Q: What surface does the binder cover on this target, a bacterial PEP-CTERM protein-sorting domain-containing protein?

The target sequence: MKKELLHLRSWLCRSTALVAILSCSVGMSGSAFANLITNGSFEEPTIPPVPPGGFISVCSGSSFDGWDVVGAGCVSPISGLFTSGGLTFPAQDGDFWVDMTGNVSNSATGIEQTVTTSIGTLYDLSFWVGNQVNPGGPYGTTSTIEVFVGGVSQGTFTNSGGAGTFTQNWQQFTLGFTALNTSTPIELLNKDFFDNSNGLDNIVLLPHGSPPPSVPEPGTLSLFGLGLGALGVARRRKAD

The starting binder, a 68-residue minibinder: MKKDKALVVINPETGEPDIYLINEKEFEEYMKDEDKILYVDGKKIKIDPNSTQFFVREENLEEFLKLL

Backbone model:
Amino acid sequence: MKKELLHLRSWLCRSTALVAILSCSVGMSGSAFANLITNGSFEEPTIPPVPPGGFISVCSGSSFDGWDVVGAGCVSPISGLFTSGGLTFPAQDGDFWVDMTGNVSNSATGIEQTVTTSIGTLYDLSFWVGNQVNPGGPYGTTSTIEVFVGGVSQGTFTNSGGAGTFTQNWQQFTLGFTALNTSTPIELLNKDFFDNSNGLDNIVLLPHGSPPPSVPEPGTLSLFGLGLGALGVARRRKAD
Amino acid sequence: MKKDKALVVINPETGEPDIYLINEKEFEEYMKDEDKILYVDGKKIKIDPNSTQFFVREENLEEFLKLL
């Protein structure tokens, strides 16, 4: 019975022993359990889905895949294959990212998610900010995000590493906070002054001192997983 | 200019997609326009800026529309 259900899914286990094992088990309890942010990588399908090589505009008062759009304008879940005017905009992780600049420069538009927290627990929030500003254009040079925890600003985070280039640069930021409530809103807000891209990707919230979200898919990780601890998340991400 | 792009806008009254085949210049001008006025071959089309909008490569348009 329950073993026959596992055997019905063993079609997946037949493809490659390790991949099938990950498919049979990880789908039930995997990395989503570790990261307190739902859809932090933006890889969950939107409804309707992001057009291949394109984007969707989602405006304030609407939501996408665990994120509420708040403020004055719109944001764009967007394919890492999107191109415009000879510029490329690869995602930091996976296939998708979010362009926070939306449809109006200087719009105070953001995305928000409320998470369950433990009062008095220290948490680490990390996220990547994307910057792309073509050489010689009339736009600014920076991409800036402001982060709010429980309605309180944690400051602004600025990447200018893609200024004067033809492709998107990504910079990671990390901040810590102590939860004051059991229900904690996390908001990331566009603070860019110009109509250049302002990207978000790979948003992670964990209790402080937690190991990074593990488990990658490559079967080879188990061969030296104990000896290569840090590479437990190493999968074939290619960022390397 | 080659029309290699589509702007797909959901009509809020009917729920039906309005489809505008556009080129790169028309797309860039639309994205910069704060009033969301689309100019296609010199014709003026007012787009509700709060409408649901998709940018789609023309080559993917037919397949994407099946998902709506």

A: It covers the target's proline-rich loop at P48 to P52, the strand from F55 to S57, and loops around F82, S84 and N103. A binder strand pairs with that target strand, flanked by two binder helices. All structures and outcomes here are a model's predictions, not laboratory measurements.

Q: Binder E28, in the first helix, grazes target S84 and G85. Is the E28L variant predicted to bind more tightly?

A: No, predicted binding is essentially unchanged, and the start remains the parent. The pose shifts and leucine only brushes S84, so this position probably contributes little.

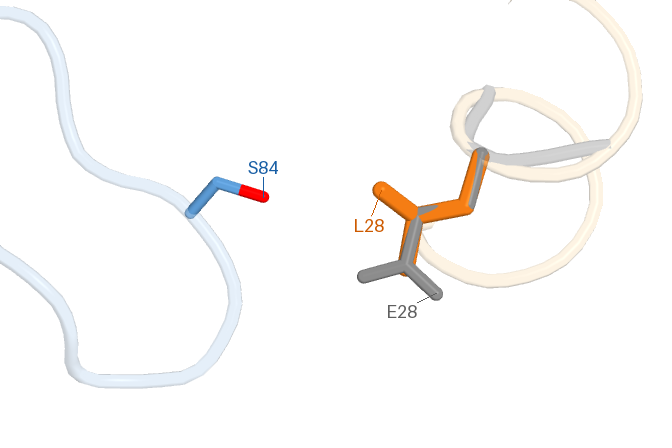
E28L near target S84, with the old side chain gray, the new one orange and target residues blue. Here and below, any dashes link polar atoms that lie close in one sampled model; the discussion ignores those that don't recur across predictions.

Q: Binder M31 rests on target F55, F64 in the second helix on target P51, and terminal L68 on target P48. Judge M31I with F64Y and L68F: does predicted binding drop?

A: Yes, it drops, and the parent stays. In a shifted pose, Y64 adds contact with target P48 and a hydrogen bond to the target's P49 backbone, while F68 keeps P48. But I31 leaves target F55, barely reaching D195, and binder F54 loses P51. The shorter, branched isoleucine may be responsible, though it is not isolated.

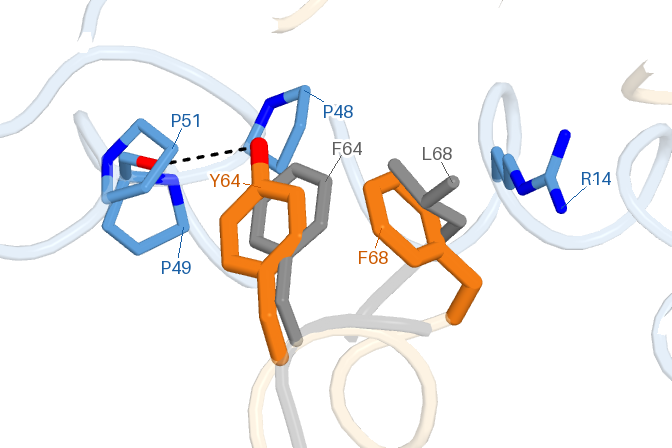
F64Y and L68F with target P48, P49 and P51.

Q: Binder F64 lies against target P51. Is binding predicted to be lost with F64E?

A: Yes, it declines sharply in the model, so the mutation is dropped. Glutamate still touches P51, and binder E28 gains a hydrogen bond to the target's G85 backbone, but binder F54 loses P51. A charged side chain is probably a poor substitute for an aromatic face against proline.

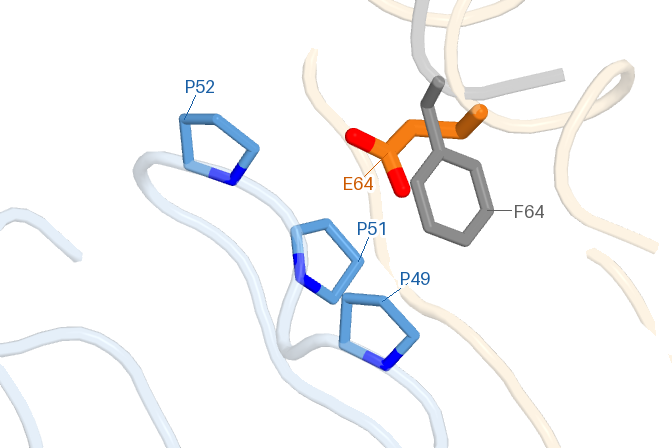
F64E with target P49, P51 and P52.

Q: At that same contact with target P51, can F64Y alone be regarded as beneficial?

A: Yes, it is predicted to be beneficial, and it becomes the parent. Tyrosine keeps P51, reaches target P48 and hydrogen-bonds to the target's P49 backbone. It likely preserves the ring packing while its hydroxyl satisfies a backbone carbonyl. Binder F54 loses P51 here too, so that contact seems dispensable. The earlier triple variant's decline now points to M31I, L68F or both.

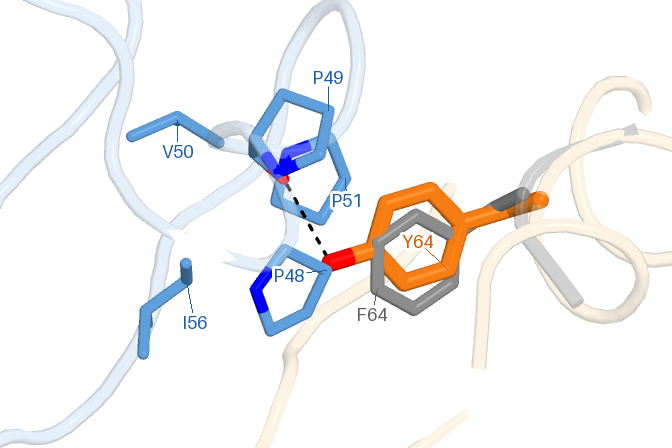
F64Y with target P48 to P51 and I56.

Q: Binder F55, in the pairing strand, sits against target G54, F55 and F82 and makes a backbone hydrogen bond with target F55. Binder Y64 holds the proline loop. Does F55Q with Y64N represent an improvement?

A: No, a large predicted regression, and the parent stands. The model cannot place this binder reliably, so there are no new contacts to read. Replacing two aromatic rings with amides plausibly removes too much nonpolar packing, but their shares cannot be separated.

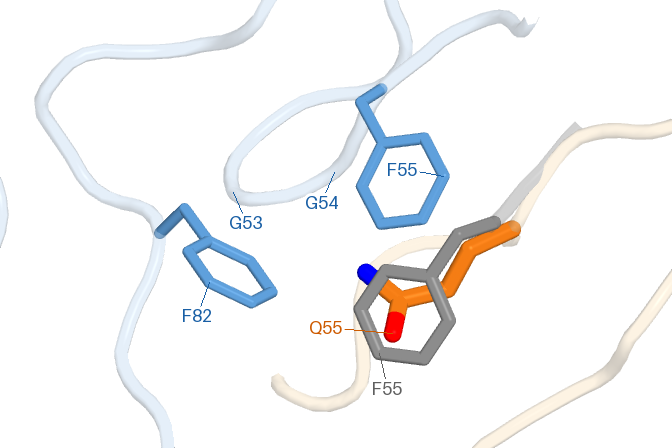
F55Q laid onto the parent's pose, with target G53, G54, F55 and F82.

Q: In the binder's second helix, N60 hydrogen-bonds to the target's P52 backbone and L67 leans on target P49. Is N60L with L67E expected to bind more tightly than the parent?

A: No, predicted binding is weaker, and neither is kept. L60 trades the hydrogen bond for packing on P52, and E67 hardly reaches P49. Binder F55 also loses target G54, and binder R57 loses its bond to the target's L81 backbone. Putting a charge beside P49 may hurt, though either mutation could be responsible.

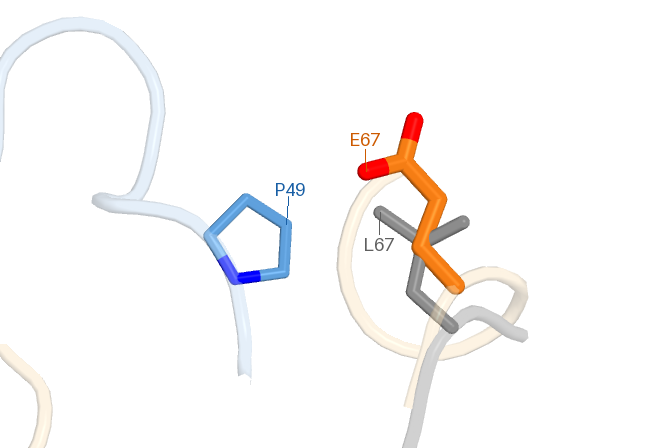
L67E with target P49.

Q: Binder R57, in the pairing strand, lies on target G53 and hydrogen-bonds to the L81 backbone. Judge R57K: does computed binding drop?

A: Yes, it drops, so arginine stays. Lysine retains G53 but makes no bond to L81. Since the charge is the same, arginine's longer reach and extra hydrogen-bond donors probably suit the target's backbone better.

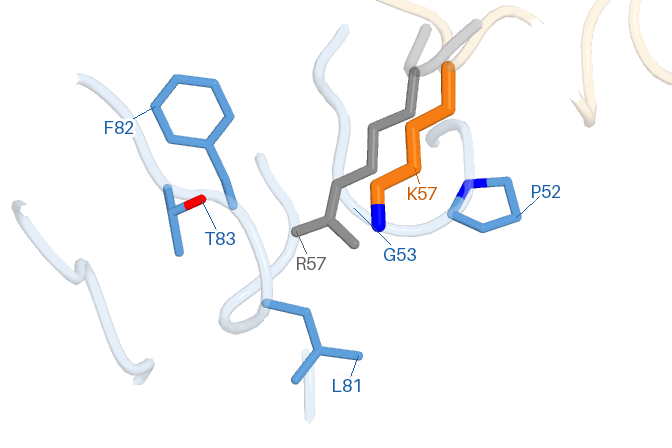
R57K with target P52, G53, L81 and F82.

Q: Binder E24 hydrogen-bonds to the target's G85 backbone, loop residue K36 rests on target N103, and strand residue F54 covers target P48 and I56. Is binding lost with E24V, K36Y and F54T?

A: Yes, predicted binding declines steeply, and all are discarded. V24 makes no lasting contact, and Y36 only skims target C74 and N103. T54 touches target P51 and I56, leaving P48 to binder T52. Losing both a polar anchor and a large ring could explain this, but no mutation is isolated.

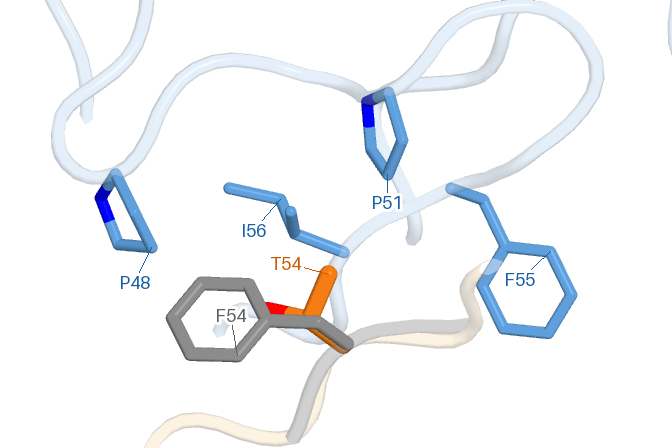
F54T with target P48, P51, F55 and I56.

Q: Binder E28 grazes target S84 and G85, M31 rests on target F55, and T52, in a loop, has no stable contact. Can E28L with M31W and T52L be regarded as beneficial?

A: Yes, the prediction is favorable, and all three enter the parent. W31 keeps target F55, extends to G102 and N103, and hydrogen-bonds to the G102 backbone. L28 just brushes target S84 and L52 brushes I56 and S57, while binder Y64 loses P48. The broad indole, with its donor nitrogen, is a plausible contributor, and E28L alone was neutral earlier. Still, nothing separates M31W from T52L.

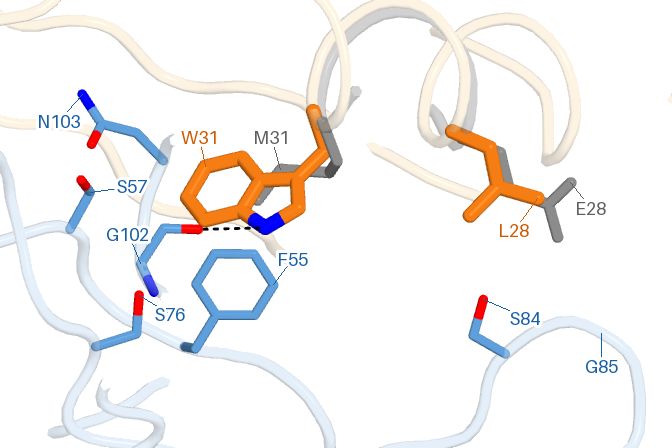
M31W and E28L with target F55, S84, G102 and N103.

Q: Binder E24 now hydrogen-bonds to target S84 and G85, K36 bonds to and rests on target N103, and F55 pairs with and lies against target F55. Is E24L with K36S and F55M an improvement?

A: No, a severe regression in the model, with no trustworthy pose, so the parent is retained. Leucine cannot make glutamate's hydrogen bonds, serine lacks lysine's reach, and methionine has no ring. Any of these could matter.

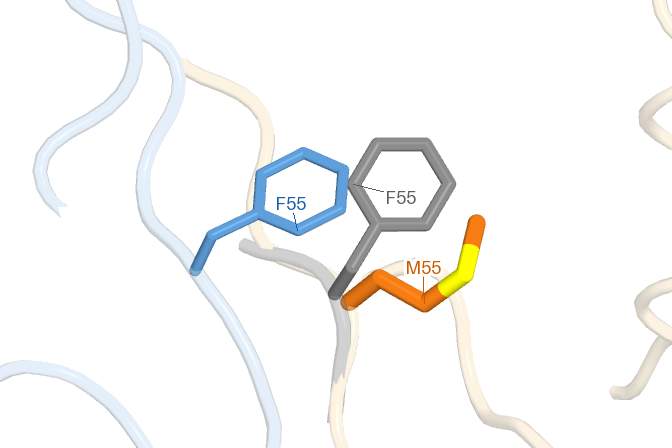
F55M laid onto the parent's pose, with target F55.

Q: In the binder's loops, E34 grazes target N106, and P49 grazes target C59, C74 and N103. Binder N60 bonds to the target's P52 backbone. Is E34F with P49K and N60M predicted to bind more tightly?

A: No, predicted binding is much weaker, and none carries forward. F34 settles on target V104, K49 stays as peripheral as the proline, and M60 packs on P52 without the hydrogen bond. Binder E24 also stops packing on target S84. These contacts hardly explain so large a fall; removing the proline might loosen the binder's loop.

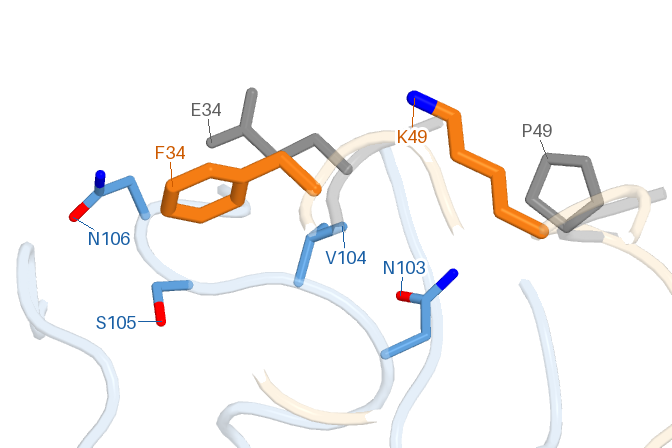
E34F and P49K with target N103 to N106.

Q: Binder L52 brushes target I56 and S57, while R57 contacts target G53 and the L81 backbone. Judge L52W with R57K: does modelled binding drop?

A: Yes, it drops heavily, leaving the parent in place. W52 only skims target S57 and S62, K57 again lacks the L81 bond, and binder W31 loses target N103. R57K was already unfavorable alone, and the bulky tryptophan may add to the cost.

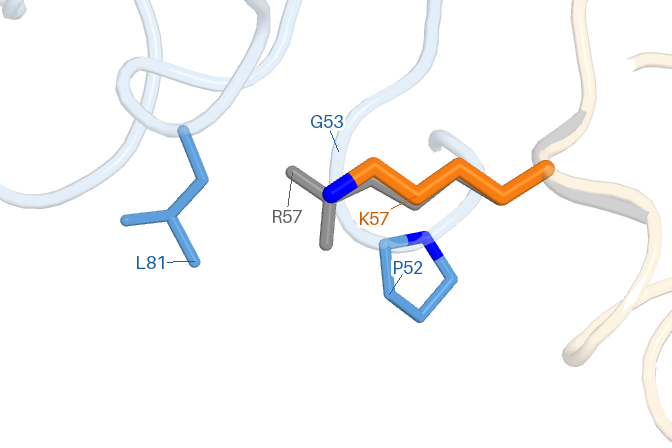
R57K with target P52, G53 and L81.

Q: Binder L52 brushes the target strand, F55 pairs with target F55, and L68 rests on target P48. Is binding lost with L52I, F55E and L68A?

A: Yes, predicted binding declines drastically, no credible pose emerges, and the variant is set aside. A charge against the target's phenylalanine seems unfavorable, and alanine offers P48 little surface. Every variant replacing binder F55 has lacked a reliable pose, although each carried other mutations.

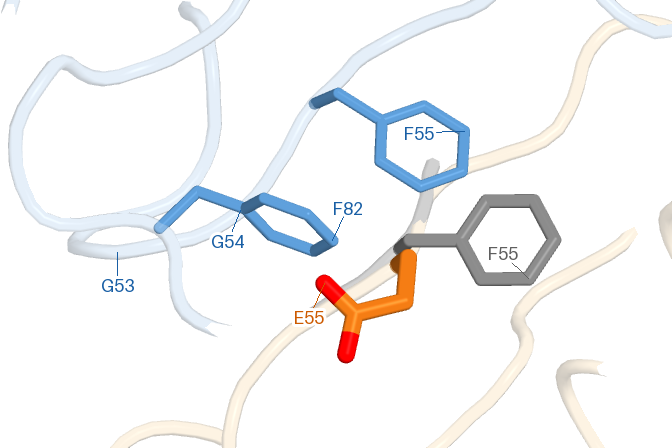
F55E with target G53, G54, F55 and F82.

Q: Binder N60 bonds to the target's P52 backbone, and L67 leans on target P49. Can N60D with L67V be regarded as beneficial?

A: Yes, the model finds it beneficial, and this is the new parent. D60 packs on P52 without the hydrogen bond, and V67 keeps P49. Binder R57 switches its bond from the target's L81 backbone to that of P52. Aspartate may help position the arginine, which leucine or methionine at 60 could not do by charge, while valine preserves a nonpolar contact. Neither mutation can be credited alone.

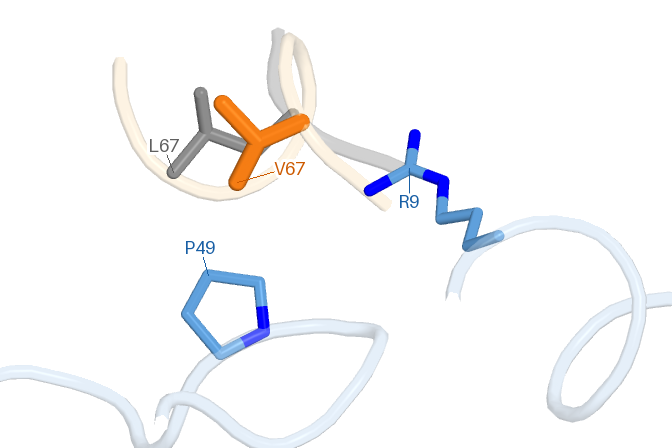
L67V with target P49 and R9.

Q: Binder E24 hydrogen-bonds to target S84 and G85, and E34 now bonds to target S105. Does E24F with E34Y represent an improvement?

A: No, a major predicted regression without a dependable pose, so both glutamates stay. These small polar target residues probably suit carboxylates better than bulky rings, though the two effects cannot be told apart.

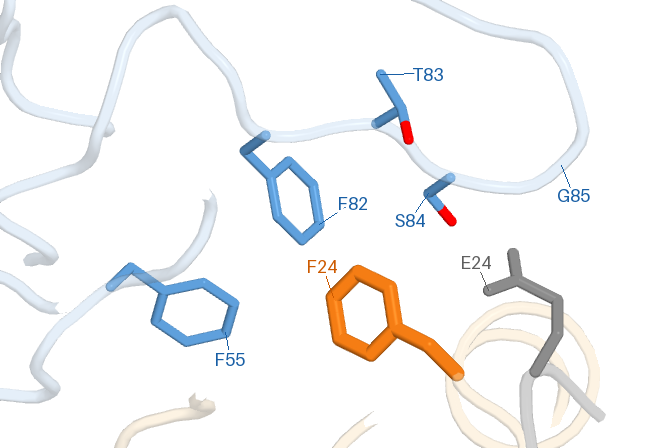
E24F laid onto the parent's pose, with target F82, S84 and G85.

Q: Binder D33, in a loop, has no steady contact with the target. Is D33S expected to bind more tightly than the parent?

A: No, predicted binding is about the same, and the parent is unchanged. Serine only grazes target N103, suggesting that this position lies at the margin of the interface.

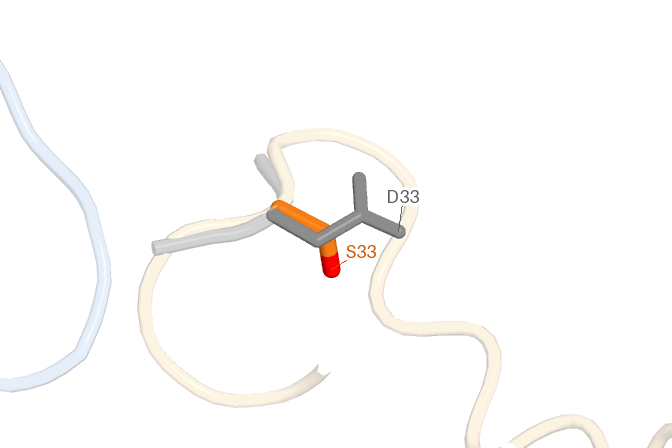
D33S, with no target residue close enough to be drawn.

Q: Which design is best overall?

A: The one carrying E28L, M31W, T52L, N60D, F64Y and L67V. It is predicted to bind far better than the start, with a confidently modelled interface.

Its sequence: MKKDKALVVINPETGEPDIYLINEKEFLEYWKDEDKILYVDGKKIKIDPNSLQFFVREEDLEEYLKVL

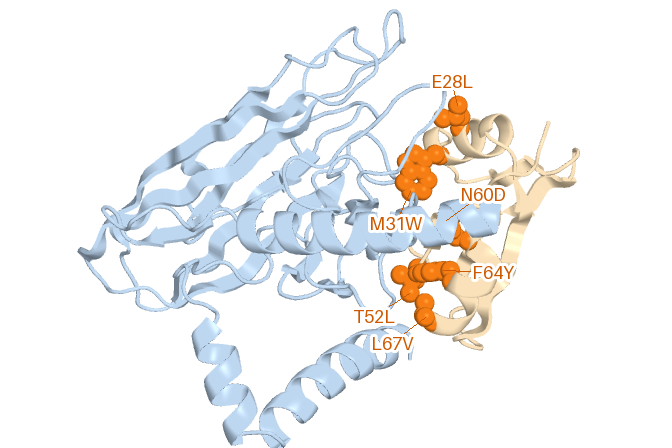
The final complex, with the target pale blue, the binder pale orange and side chains that differ from the start as orange spheres.

Q: What does this target want from a binder?

A: The predictions favor a paired strand, with binder Q53 and F55 bonding backbone to backbone with target S57 and F55, surrounded by aromatic rings. Binder F27, W31 and F55 gather on target F55, and binder F54 covers target P48 and I56. Along the target's proline loop, they favor tyrosine at binder 64 for packing and a backbone hydrogen bond, with nonpolar side chains at 56, 67 and 68.

At the edges, they favor polar partners: binder R57, with D60 nearby, at target P52, E24 at S84 and G85, E34 at S105, and K36 at N103. Binder positions 28 and 33 appear tolerant.

The clearest things to avoid are glutamate at binder 64 and lysine at 57, each unfavorable alone. Combined mutations also argue, less specifically, against removing the rings at 54 and 55 or replacing the glutamates at 24 and 34 with hydrophobic side chains.